# Design review: an antibody Fv against a multi-ubiquitin domain-containing protein

One lysine on a strand of the target meets three aspartates from a single loop of the starting antibody. The target is a bacterial multi-ubiquitin domain-containing protein, possibly just one domain of it.

Target sequence: MSKPEQKFKIMIDQKPFEVEEQFITGAQIKTKVGAPANYGVWLKVSGPNQDKEIADNEQVDLAQPGREHFFTGAKTTTEG

Starting Fv: VH: QVQLQESGPGLVKPSETLSLTCTVSGFSVSSSLLHWVRQAPGKGLEWLGVIDLDGDTYYNTPFTSRLTISVDTSKNQFSLKLSSVTAADTAVYYCARERNSPLAHWGQGTLVTVSS VL: EIVLTQSPDFQSVTPKEKVTITCRASQSVYILLHWYQQKPDQSPKLLIKHASTLVSGIPSRFSGSGSGTDFTLTINSLEAEDAATYYCQQGKTLPYTFGQGTKLEIK

The two are predicted to dock like this:
């Protein structure tokens, strides 16, 4: 049985992804790109504000505006 | 039963525009990352571009000035136009659907020959 | 652009033998490396996704391994129907890229 799919587009590391759930965690973002577990995830914030780090268990509501652009990376040069 | 099928003219004259349509079933074009890939006879696979859920397009660098990918949600189709073609554009053209990075579903491919 | 280099380009193999094909990426693609099989006059068919996950319906003699830059496709007991060209593809960074292909023939 298929319900109408509700899909969200997000950008992770400048690559588009489809997401089926309204809420996504930092850990789920890393899983989508296969990033190492010790990497961080950040939400790009528009304007001059500092980007927001998303914790592994922190949920992001993809229905809210400004929740479309993420990036991953090593934290403070830790190699993991 | 996901299915993709390419259609369009098999012969295109040099300097004209190659135009192809991919008709899909089993999913909506508006909810998927949709790609075009080509393969010249006897050669490897070459990625051309993708259109995303918002209709934004991303093209491989050699094609940025000649390639247009677009979607028609009412017909559940997406299309490719490649302008100013030469013999180097002779290839089998595939449409494909991405599922979390891999191109999971492919059309059967259509050969387009560029010849006078 | 991420360059994928496959090895070997071509291999002629006796049935029932083990085949190993490698793919090396010019920079890390994490696990976003995928393997396709293409038989003559057919479209590519996804075999292995995310480096090591076997796609439903693909025979268990196929397996994949690796992460980062070095990846391997293994066919554990080659069958005649496995004669084909095999491609790796990275799906981490646009533009997506493919390896040059490895053609397997049956001896």
């Amino acid at each position: 049985m298929s319900k109408p799919e509700q899909k969200f587009k997000i950008m992770i590391d400048q690559k588009p992804f489809e997401v089926e759930e309204q809420f996504i965690t930092g850990a789920q973002i890393k899983t989508k790109v296969g990033a190492p577990a010790n990497y961080g995830v950040w939400l790009k914030v528009s304007g001059p504000n500092q980007d927001k780090e998303i914790a592994d268990n922190e949920q992001v509501d993809l229905a809210q505006p400004g929740r479309e652009h993420f990036f991953t990376g090593a934290k403070t040069t830790t190699e993991g | 039963q996901v299915q993709l099928q390419e259609s369009g003219p098999g012969l295109v004259k040099p300097s004209e525009t190659l135009s192809l349509t991919c008709t899909v079933s089993g999913f909506s074009v508006s909810s998927s990352l949709l790609h075009w890939v080509r393969q010249a006879p006897g050669k490897g696979l070459e990625w051309l571009g993708v259109i995303d859920l918002d209709g934004d397009t991303y093209y491989n660098t050699p094609f940025t000035s000649r390639l247009t990918i677009s979607v028609d949600t009412s017909k559940n189709q997406f299309s490719l136009k490649l302008s100013s073609v030469t013999a180097a554009d002779t290839a089998v053209y595939y449409c494909a659907r991405e599922r979390n990075s891999p191109l999971a579903h492919w059309g059967q491919g259509t050969l387009v020959t560029v010849s006078s | 652009e991420i360059v994928l280099t496959q090895s070997p380009d071509f291999q002629s193999v006796t049935p029932k033998e083990k085949v190993t094909i490698t793919c090396r990426a010019s920079q890390s693609v994490y696990i976003l490396l995928h393997w396709y099989q293409q038989k003559p006059d057919q479209s590519p068919k996804l075999l292995i996704k995310h480096a090591s996950t076997l796609v439903s319906g693909i025979p268990s003699r196929f397996s994949g391994s690796g992460s980062g830059t070095d990846f391997t496709l293994t066919i554990n007991s080659l069958e005649a129907e496995d004669a084909a060209t095999y491609y790796c593809q990275q799906g981490k960074t646009l533009p997506y890229t493919f390896g040059q292909g490895t053609k397997l023939e049956i001896k």

Binding was never measured; every structure and outcome here is a computed prediction. Numbering is sequential along each chain. Antibody residues carry VH or VL, and all others belong to the target.

That lysine, Lys9, pairs with VH Asp52, VH Asp54 and VH Asp56. Nearby, Met11, Pro16 and Phe17 offer nonpolar surface, and Lys15 meets both chains. VL Tyr30 lies along Val33 to Pro36.

## Lys9, Lys15 and their neighbors

Step 1 changes VH tyrosine 58 to tryptophan and VL tyrosine 96 to glutamate. Predicted affinity rises sharply, and this becomes the current lead. VH Trp58 covers Met11 and Pro16 as tyrosine did, while VL Glu96 replaces a hydrogen bond and packing against Lys15 with a salt bridge. VL Lys92 also gains a salt bridge to Asp13, and VL Leu94 settles against Lys15. Charge pairing is the likelier explanation, though neither edit is tested alone.

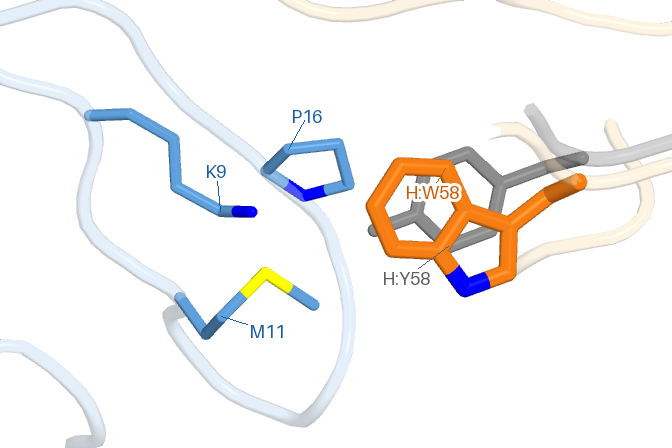
VH tyrosine 58 to tryptophan beside Lys9, Met11 and Pro16, with the old side chain gray, the new one orange and target residues blue. Throughout, dashed lines are the polar contacts of just the one model drawn; the text counts only contacts that most of the models share.

Step 2 changes VH serine 32 to alanine, VH aspartate 54 to serine and VH tryptophan 58 back to tyrosine. The combination is predicted to strengthen binding and becomes the current lead, with VL Glu96 carried forward. VH Ser54 gives up a salt bridge to Lys9, but the restored tyrosine hydrogen bonds to that lysine, for which two aspartates may be enough. VH Ala32 only grazes Glu18, as serine did, and VH Asn100 gains a hydrogen bond to the Lys32 backbone.

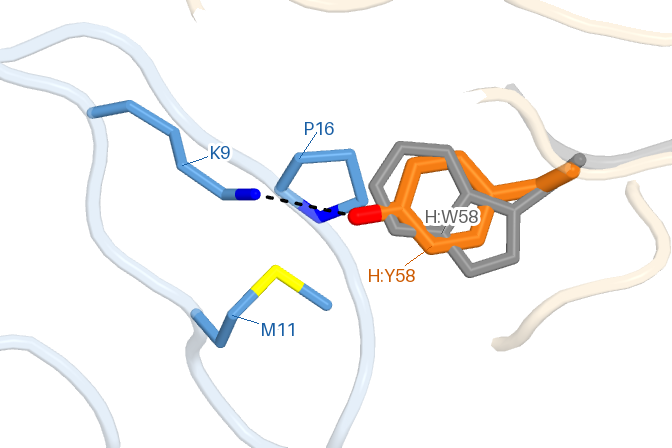
VH tryptophan 58 to tyrosine beside Lys9, Met11 and Pro16.

Step 3 changes VH glutamate 98 to arginine and VL leucine 32 to tyrosine. Predicted affinity falls steeply, so the current lead stays. The model cannot place this variant reliably, leaving its contacts unknown. Arginine may repel Lys15 where glutamate formed a salt bridge, and tyrosine may crowd Val33 where leucine fitted.

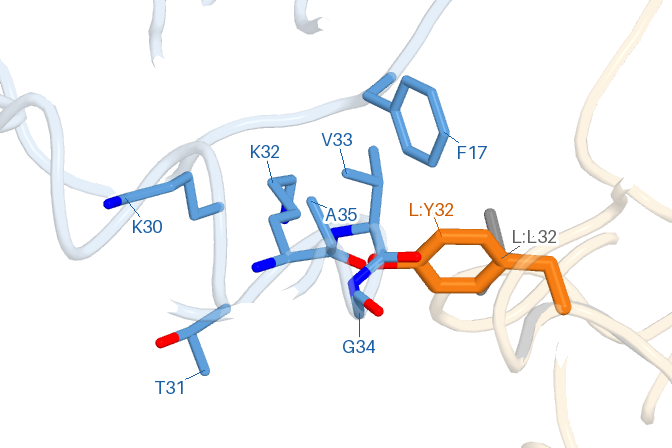
VL leucine 32 to tyrosine, overlaid on the earlier pose near Lys32, Val33 and Gly34.

Step 4 takes VH leucine 53 to phenylalanine, VH aspartate 56 to asparagine and VH tyrosine 58 to asparagine. By the model, this variant is far less likely to bind, and it is dropped. Its placement is uncertain, but the edits remove a charge and a hydroxyl that held Lys9, and enlarge the side chain against Lys7 and Glu18.

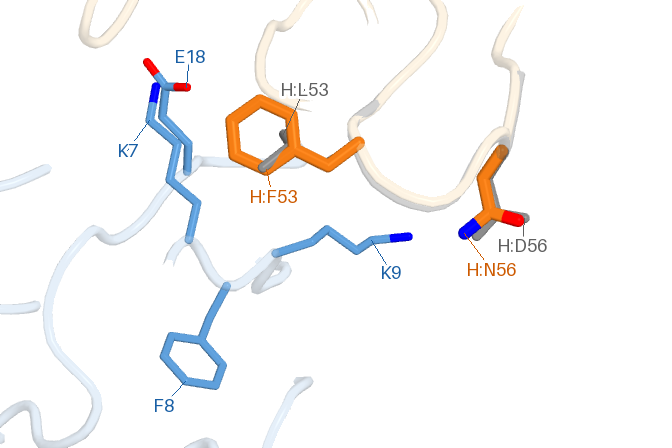
VH leucine 53 to phenylalanine and VH aspartate 56 to asparagine, overlaid on the earlier pose near Lys7, Lys9 and Glu18.

Step 5 changes VH glutamate 98 to aspartate and VH arginine 99 to lysine. Predicted affinity is essentially unchanged, and the current lead is kept. The shorter VH Asp98 hardly reaches Lys15, while VH Lys99 pairs with Glu20 instead of Glu18 and sits near the like-charged Lys7. VH Asn100 loses its bond to the Lys32 backbone. New contacts with Lys15 may compensate: a hydrogen bond from the VL Gly91 backbone and packing from VL Glu96.

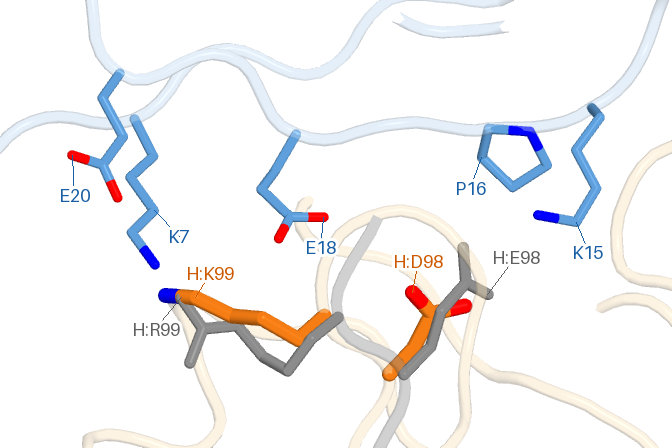
VH arginine 99 to lysine and VH glutamate 98 to aspartate among Lys7, Lys15, Glu18 and Glu20.

Step 6 takes VH leucine 33 to methionine, VH aspartate 52 to glutamate and VL lysine 92 to tyrosine. These edits are predicted to destabilize the complex severely and are discarded. No dependable structure emerges. Tyrosine cannot keep the salt bridge to Asp13, and the longer VH side chains may upset the fit against Lys9, Pro16 and Phe17.

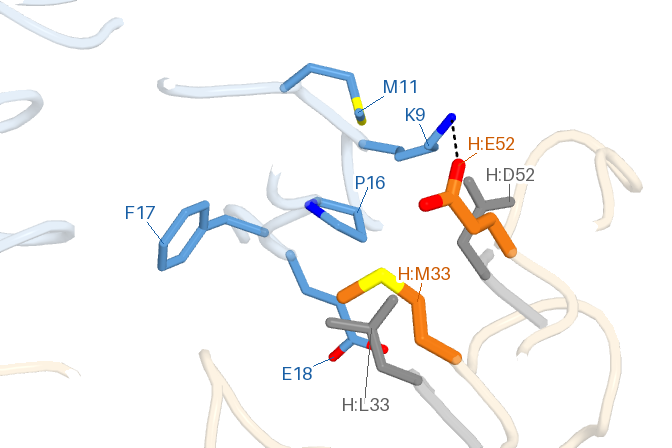
VH aspartate 52 to glutamate and VH leucine 33 to methionine beside Lys9, Pro16 and Phe17.

## Lys7, Glu18 and the stretch from Val33 to Pro36

Step 7 changes VH serine 31 to tyrosine, VH arginine 99 to histidine and VL tyrosine 30 to threonine. Predicted affinity is much lower, and the current lead stands. The new contacts are unresolved. Mostly neutral histidine probably loses the Glu18 salt bridge, and VH Tyr31 may crowd Lys7. Threonine seems too small to replace a ring that covers Val33 to Pro36, touches Tyr39 and hydrogen bonds to Thr72.

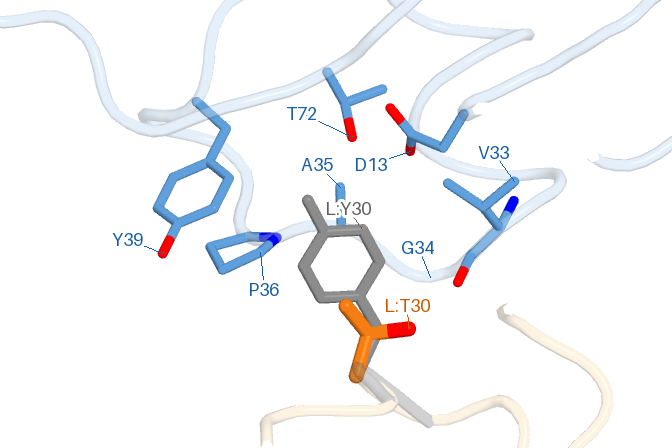
VL tyrosine 30 to threonine, overlaid on the earlier pose near Val33, Pro36, Tyr39 and Thr72.

Step 8 takes VH serine 31 to glutamate and VH leucine 53 to glutamine. The pair is predicted to weaken binding greatly and is set aside. Both original residues rest against Lys7, so an acid might seem attractive, yet the model finds no convincing arrangement. The site may prefer a compact serine and a nonpolar leucine to longer polar side chains.

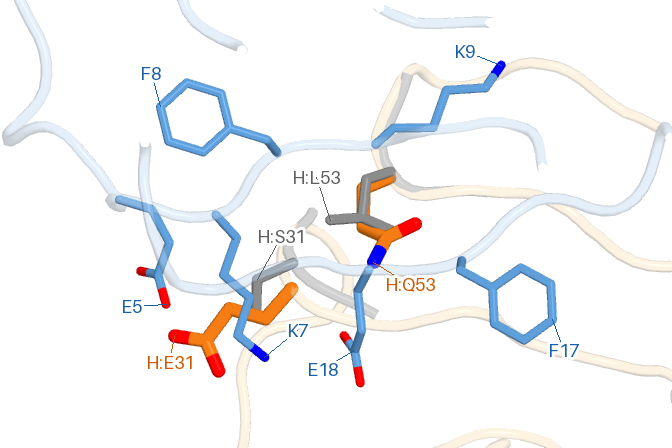
VH leucine 53 to glutamine and VH serine 31 to glutamate, overlaid on the earlier pose near Glu5, Lys7 and Glu18.

Step 9 changes VH leucine 33 to glutamine and VL tyrosine 30 to tryptophan. Predicted affinity falls far below that of the current lead, which stays. The geometry is uncertain, but glutamine would bring a polar amide against Pro16 and Phe17, and tryptophan lacks tyrosine's hydroxyl for bonding to Thr72.

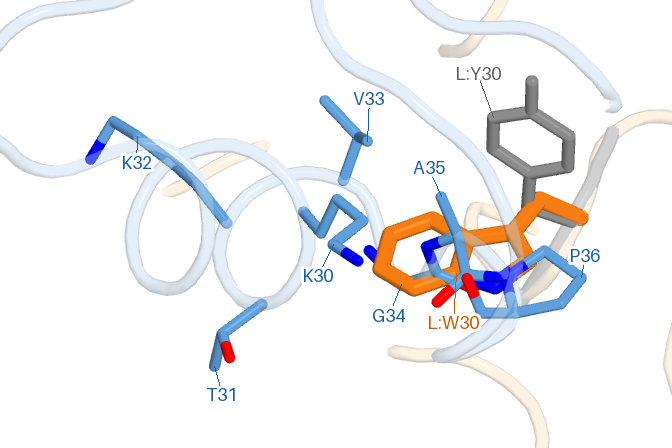
VL tyrosine 30 to tryptophan, overlaid on the earlier pose near Val33, Gly34 and Pro36.

Step 10 takes VH tyrosine 58 to glycine and VL leucine 94 to lysine. The model makes binding far less likely, and neither edit is kept. With no trustworthy structure, the plausible costs are uncovering Met11 and Pro16, losing a hydrogen bond to Lys9 and setting a positive charge against Lys15.

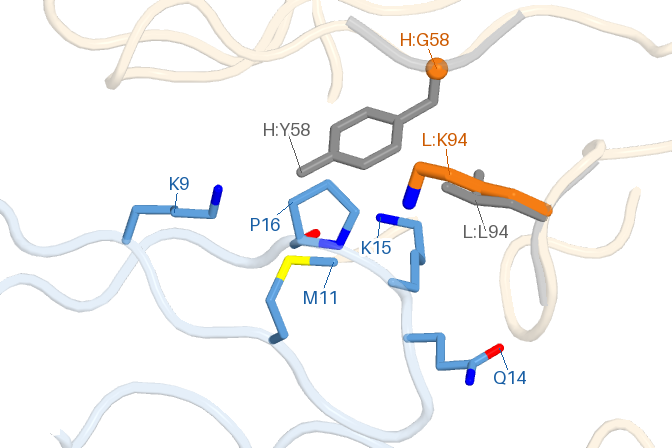
VL leucine 94 to lysine and VH tyrosine 58 to glycine, overlaid on the earlier pose near Met11, Lys15 and Pro16.

Step 11 changes VH arginine 99 to isoleucine, VL leucine 32 to lysine and VL leucine 94 to valine. This set is predicted to destabilize the complex strongly and is dropped. The variant cannot be positioned with confidence. It forfeits the Glu18 salt bridge, and may also bury a charge against Val33 and loosen the packing on Lys15.

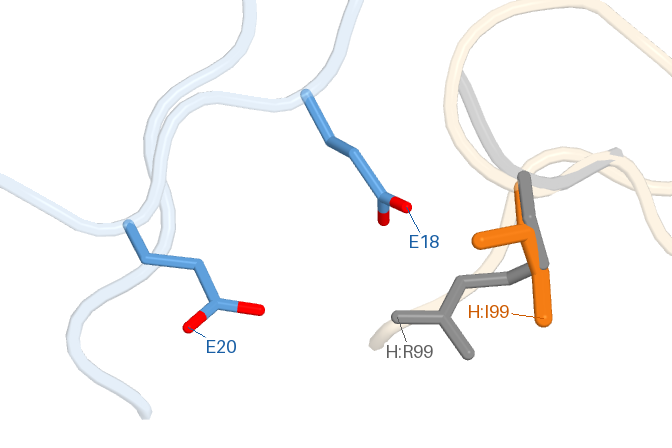
VH arginine 99 to isoleucine, overlaid on the earlier pose near Glu18 and Glu20.

Step 12 takes VH alanine 32 to histidine and VL tyrosine 30 to glutamine. Predicted affinity falls sharply, leaving the current lead in place. VL Gln30 touches only Gly34, giving up the ring's broad coverage and the Thr72 bond. VH His32 gains a hydrogen bond to Lys7, and VH Arg97 no longer sits near that like charge. However, VH Ser31 stops packing against Lys7 and VH Arg99 loses Glu18, and the losses apparently dominate.

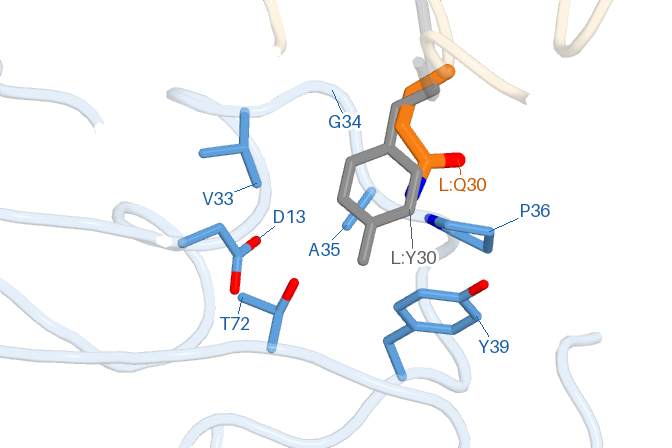
VL tyrosine 30 to glutamine beside Gly34, Pro36, Tyr39 and Thr72.

## Around Met11 and Pro16

Step 13 changes VH tyrosine 58 to isoleucine and VL leucine 94 to tyrosine. The result is much less likely to bind, by the model, and is not retained. Its contacts are uncertain. Isoleucine is nonpolar enough for Met11 and Pro16 but cannot hydrogen bond to Lys9, and VL Tyr94 may be too bulky beside Lys15.

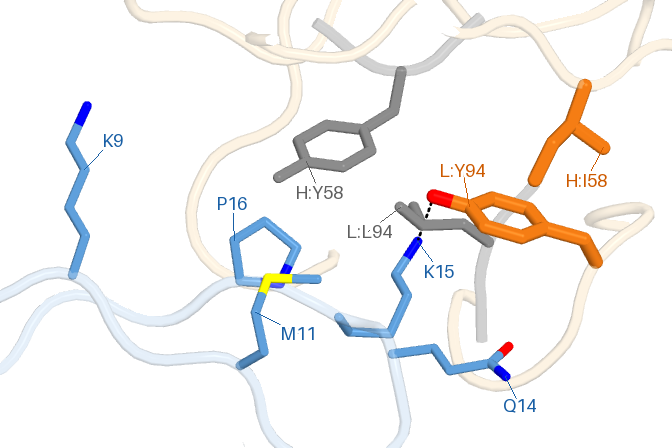
VL leucine 94 to tyrosine and VH tyrosine 58 to isoleucine beside Lys9, Met11, Lys15 and Pro16.

Step 14 takes VH arginine 97 to glutamine, VH glutamate 98 to valine and VL lysine 92 to histidine. Predicted affinity is far lower, so the current lead remains. No reliable binding mode appears. Removing a positive charge near Lys7 could help, but losing the salt bridges to Lys15 and Asp13 probably costs more.

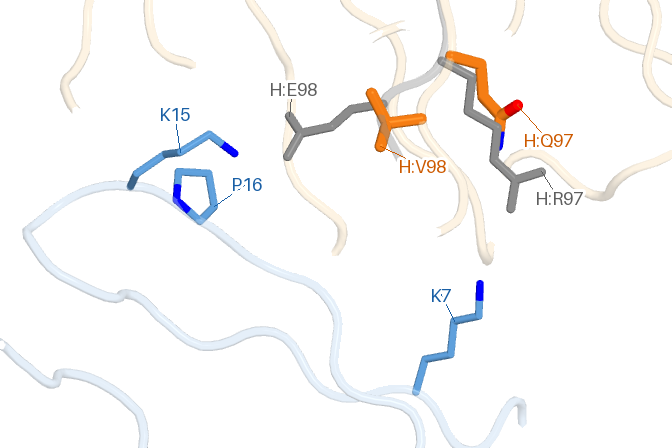
VH glutamate 98 to valine and VH arginine 97 to glutamine, overlaid on the earlier pose near Lys7, Lys15 and Pro16.

Step 15 changes VH leucine 53 to glycine and VH tyrosine 58 to arginine. Together they are predicted to weaken binding severely, and both are discarded. Although the docking is uncertain, glycine leaves no side chain to meet Lys7 and Glu18, and arginine may repel Lys9.

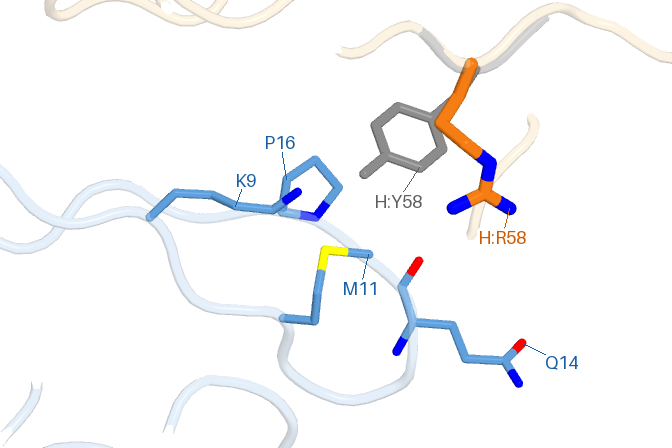
VH tyrosine 58 to arginine, overlaid on the earlier pose near Lys9, Met11 and Pro16.

Step 16 takes VH leucine 33 to isoleucine, VH tyrosine 58 to aspartate and VL isoleucine 31 to serine. Predicted affinity falls steeply, and the current lead holds. The model settles on no clear structure. Aspartate could pair with Lys9 but would cover Met11 and Pro16 poorly. Altered branching near Phe17 and a smaller side chain at Gly34 may cost further packing.

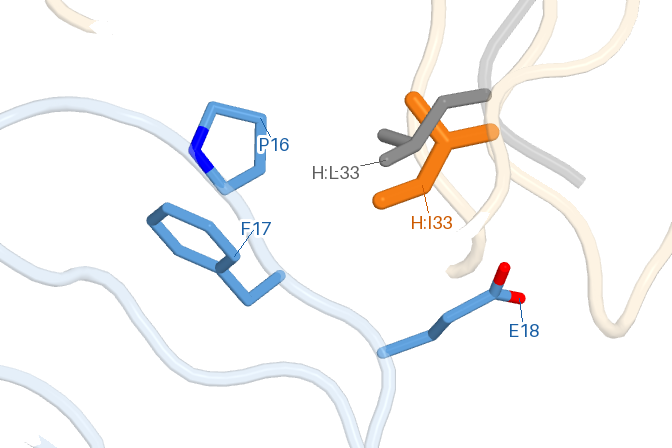
VH leucine 33 to isoleucine beside Pro16, Phe17 and Glu18.

Step 17 changes VH tyrosine 58 to isoleucine and VH glutamate 98 to aspartate. The pair is predicted to destabilize the complex greatly and is dropped. Its contacts cannot be read reliably. VH Asp98 is tolerated in step 5, albeit with a different partner edit, so suspicion falls on losing the tyrosine's ring and its bond to Lys9.

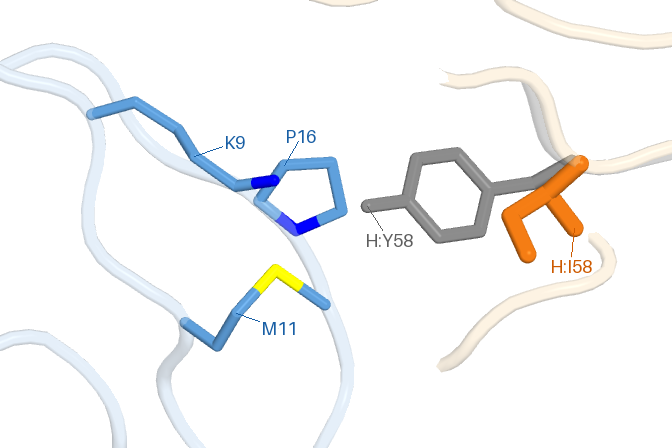
VH tyrosine 58 to isoleucine, overlaid on the earlier pose near Lys9, Met11 and Pro16.

Step 18 takes VH serine 31 to tryptophan, VH tyrosine 58 to glutamate and VL leucine 32 to phenylalanine. By the model, binding is far less likely, and the edits are not kept. The arrangement is again doubtful. The new rings may crowd Lys7 and Val33, while glutamate would put a charge against Met11 and Pro16.

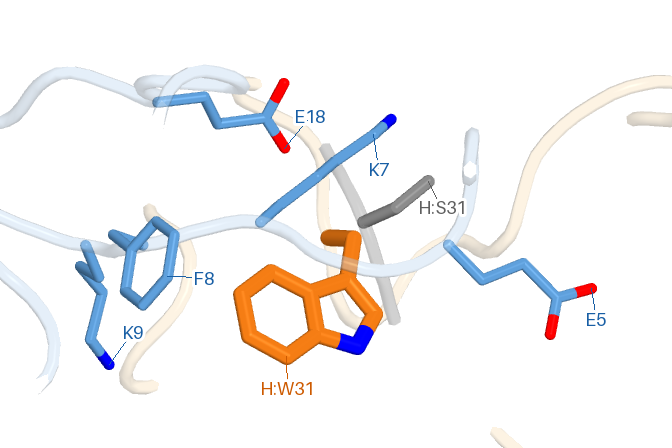
VH serine 31 to tryptophan beside Glu5, Lys7 and Glu18.

## The whole interface

The best design comes from step 2, with a confidently modelled interface and much higher predicted affinity than the start. It carries VH serine 32 to alanine, VH aspartate 54 to serine and VL tyrosine 96 to glutamate.

Final Fv: VH: QVQLQESGPGLVKPSETLSLTCTVSGFSVSSALLHWVRQAPGKGLEWLGVIDLSGDTYYNTPFTSRLTISVDTSKNQFSLKLSSVTAADTAVYYCARERNSPLAHWGQGTLVTVSS VL: EIVLTQSPDFQSVTPKEKVTITCRASQSVYILLHWYQQKPDQSPKLLIKHASTLVSGIPSRFSGSGSGTDFTLTINSLEAEDAATYYCQQGKTLPETFGQGTKLEIK

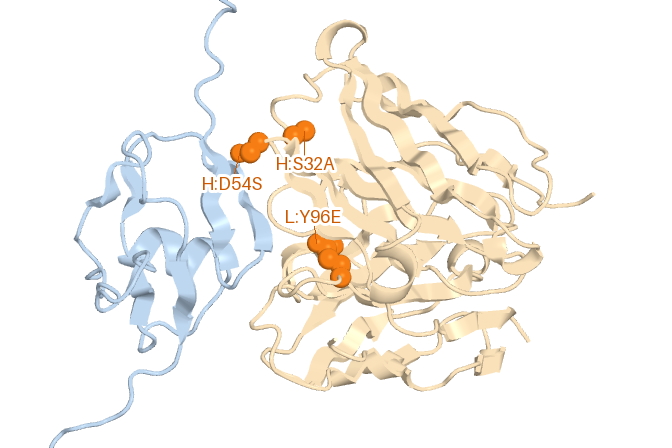
The final complex, with the target pale blue, the binder pale orange and side chains that differ from the start as orange spheres.

The predictions favor matched charges around closely fitted nonpolar contacts, though every step combines edits, so each position's role is inferred. Lys15 suits acids at VL 96 and VH 98, with VL Leu94 alongside. Lys9 suits VH Asp52 and VH Asp56 and appears not to need a third acid. VL Lys92 and VH Arg99 supply positive partners for Asp13 and Glu18, while VH Asn100 hydrogen bonds to Lys32.

Two tyrosines combine packing with a hydrogen bond: VH Tyr58 covers Met11 and Pro16 while reaching Lys9, and VL Tyr30 spans Val33 to Pro36 while reaching Thr72. Around them, the model favors leucines at VH 33, VH 53 and VL 32, isoleucine at VL 31 and small residues at VH 31 and VH 32. It tolerates the charge-preserving pair of edits at VH 98 and VH 99. It disfavors combinations that strip either aromatic ring, put positive charge beside Lys9 or Lys15, or make those leucines polar or bulkier.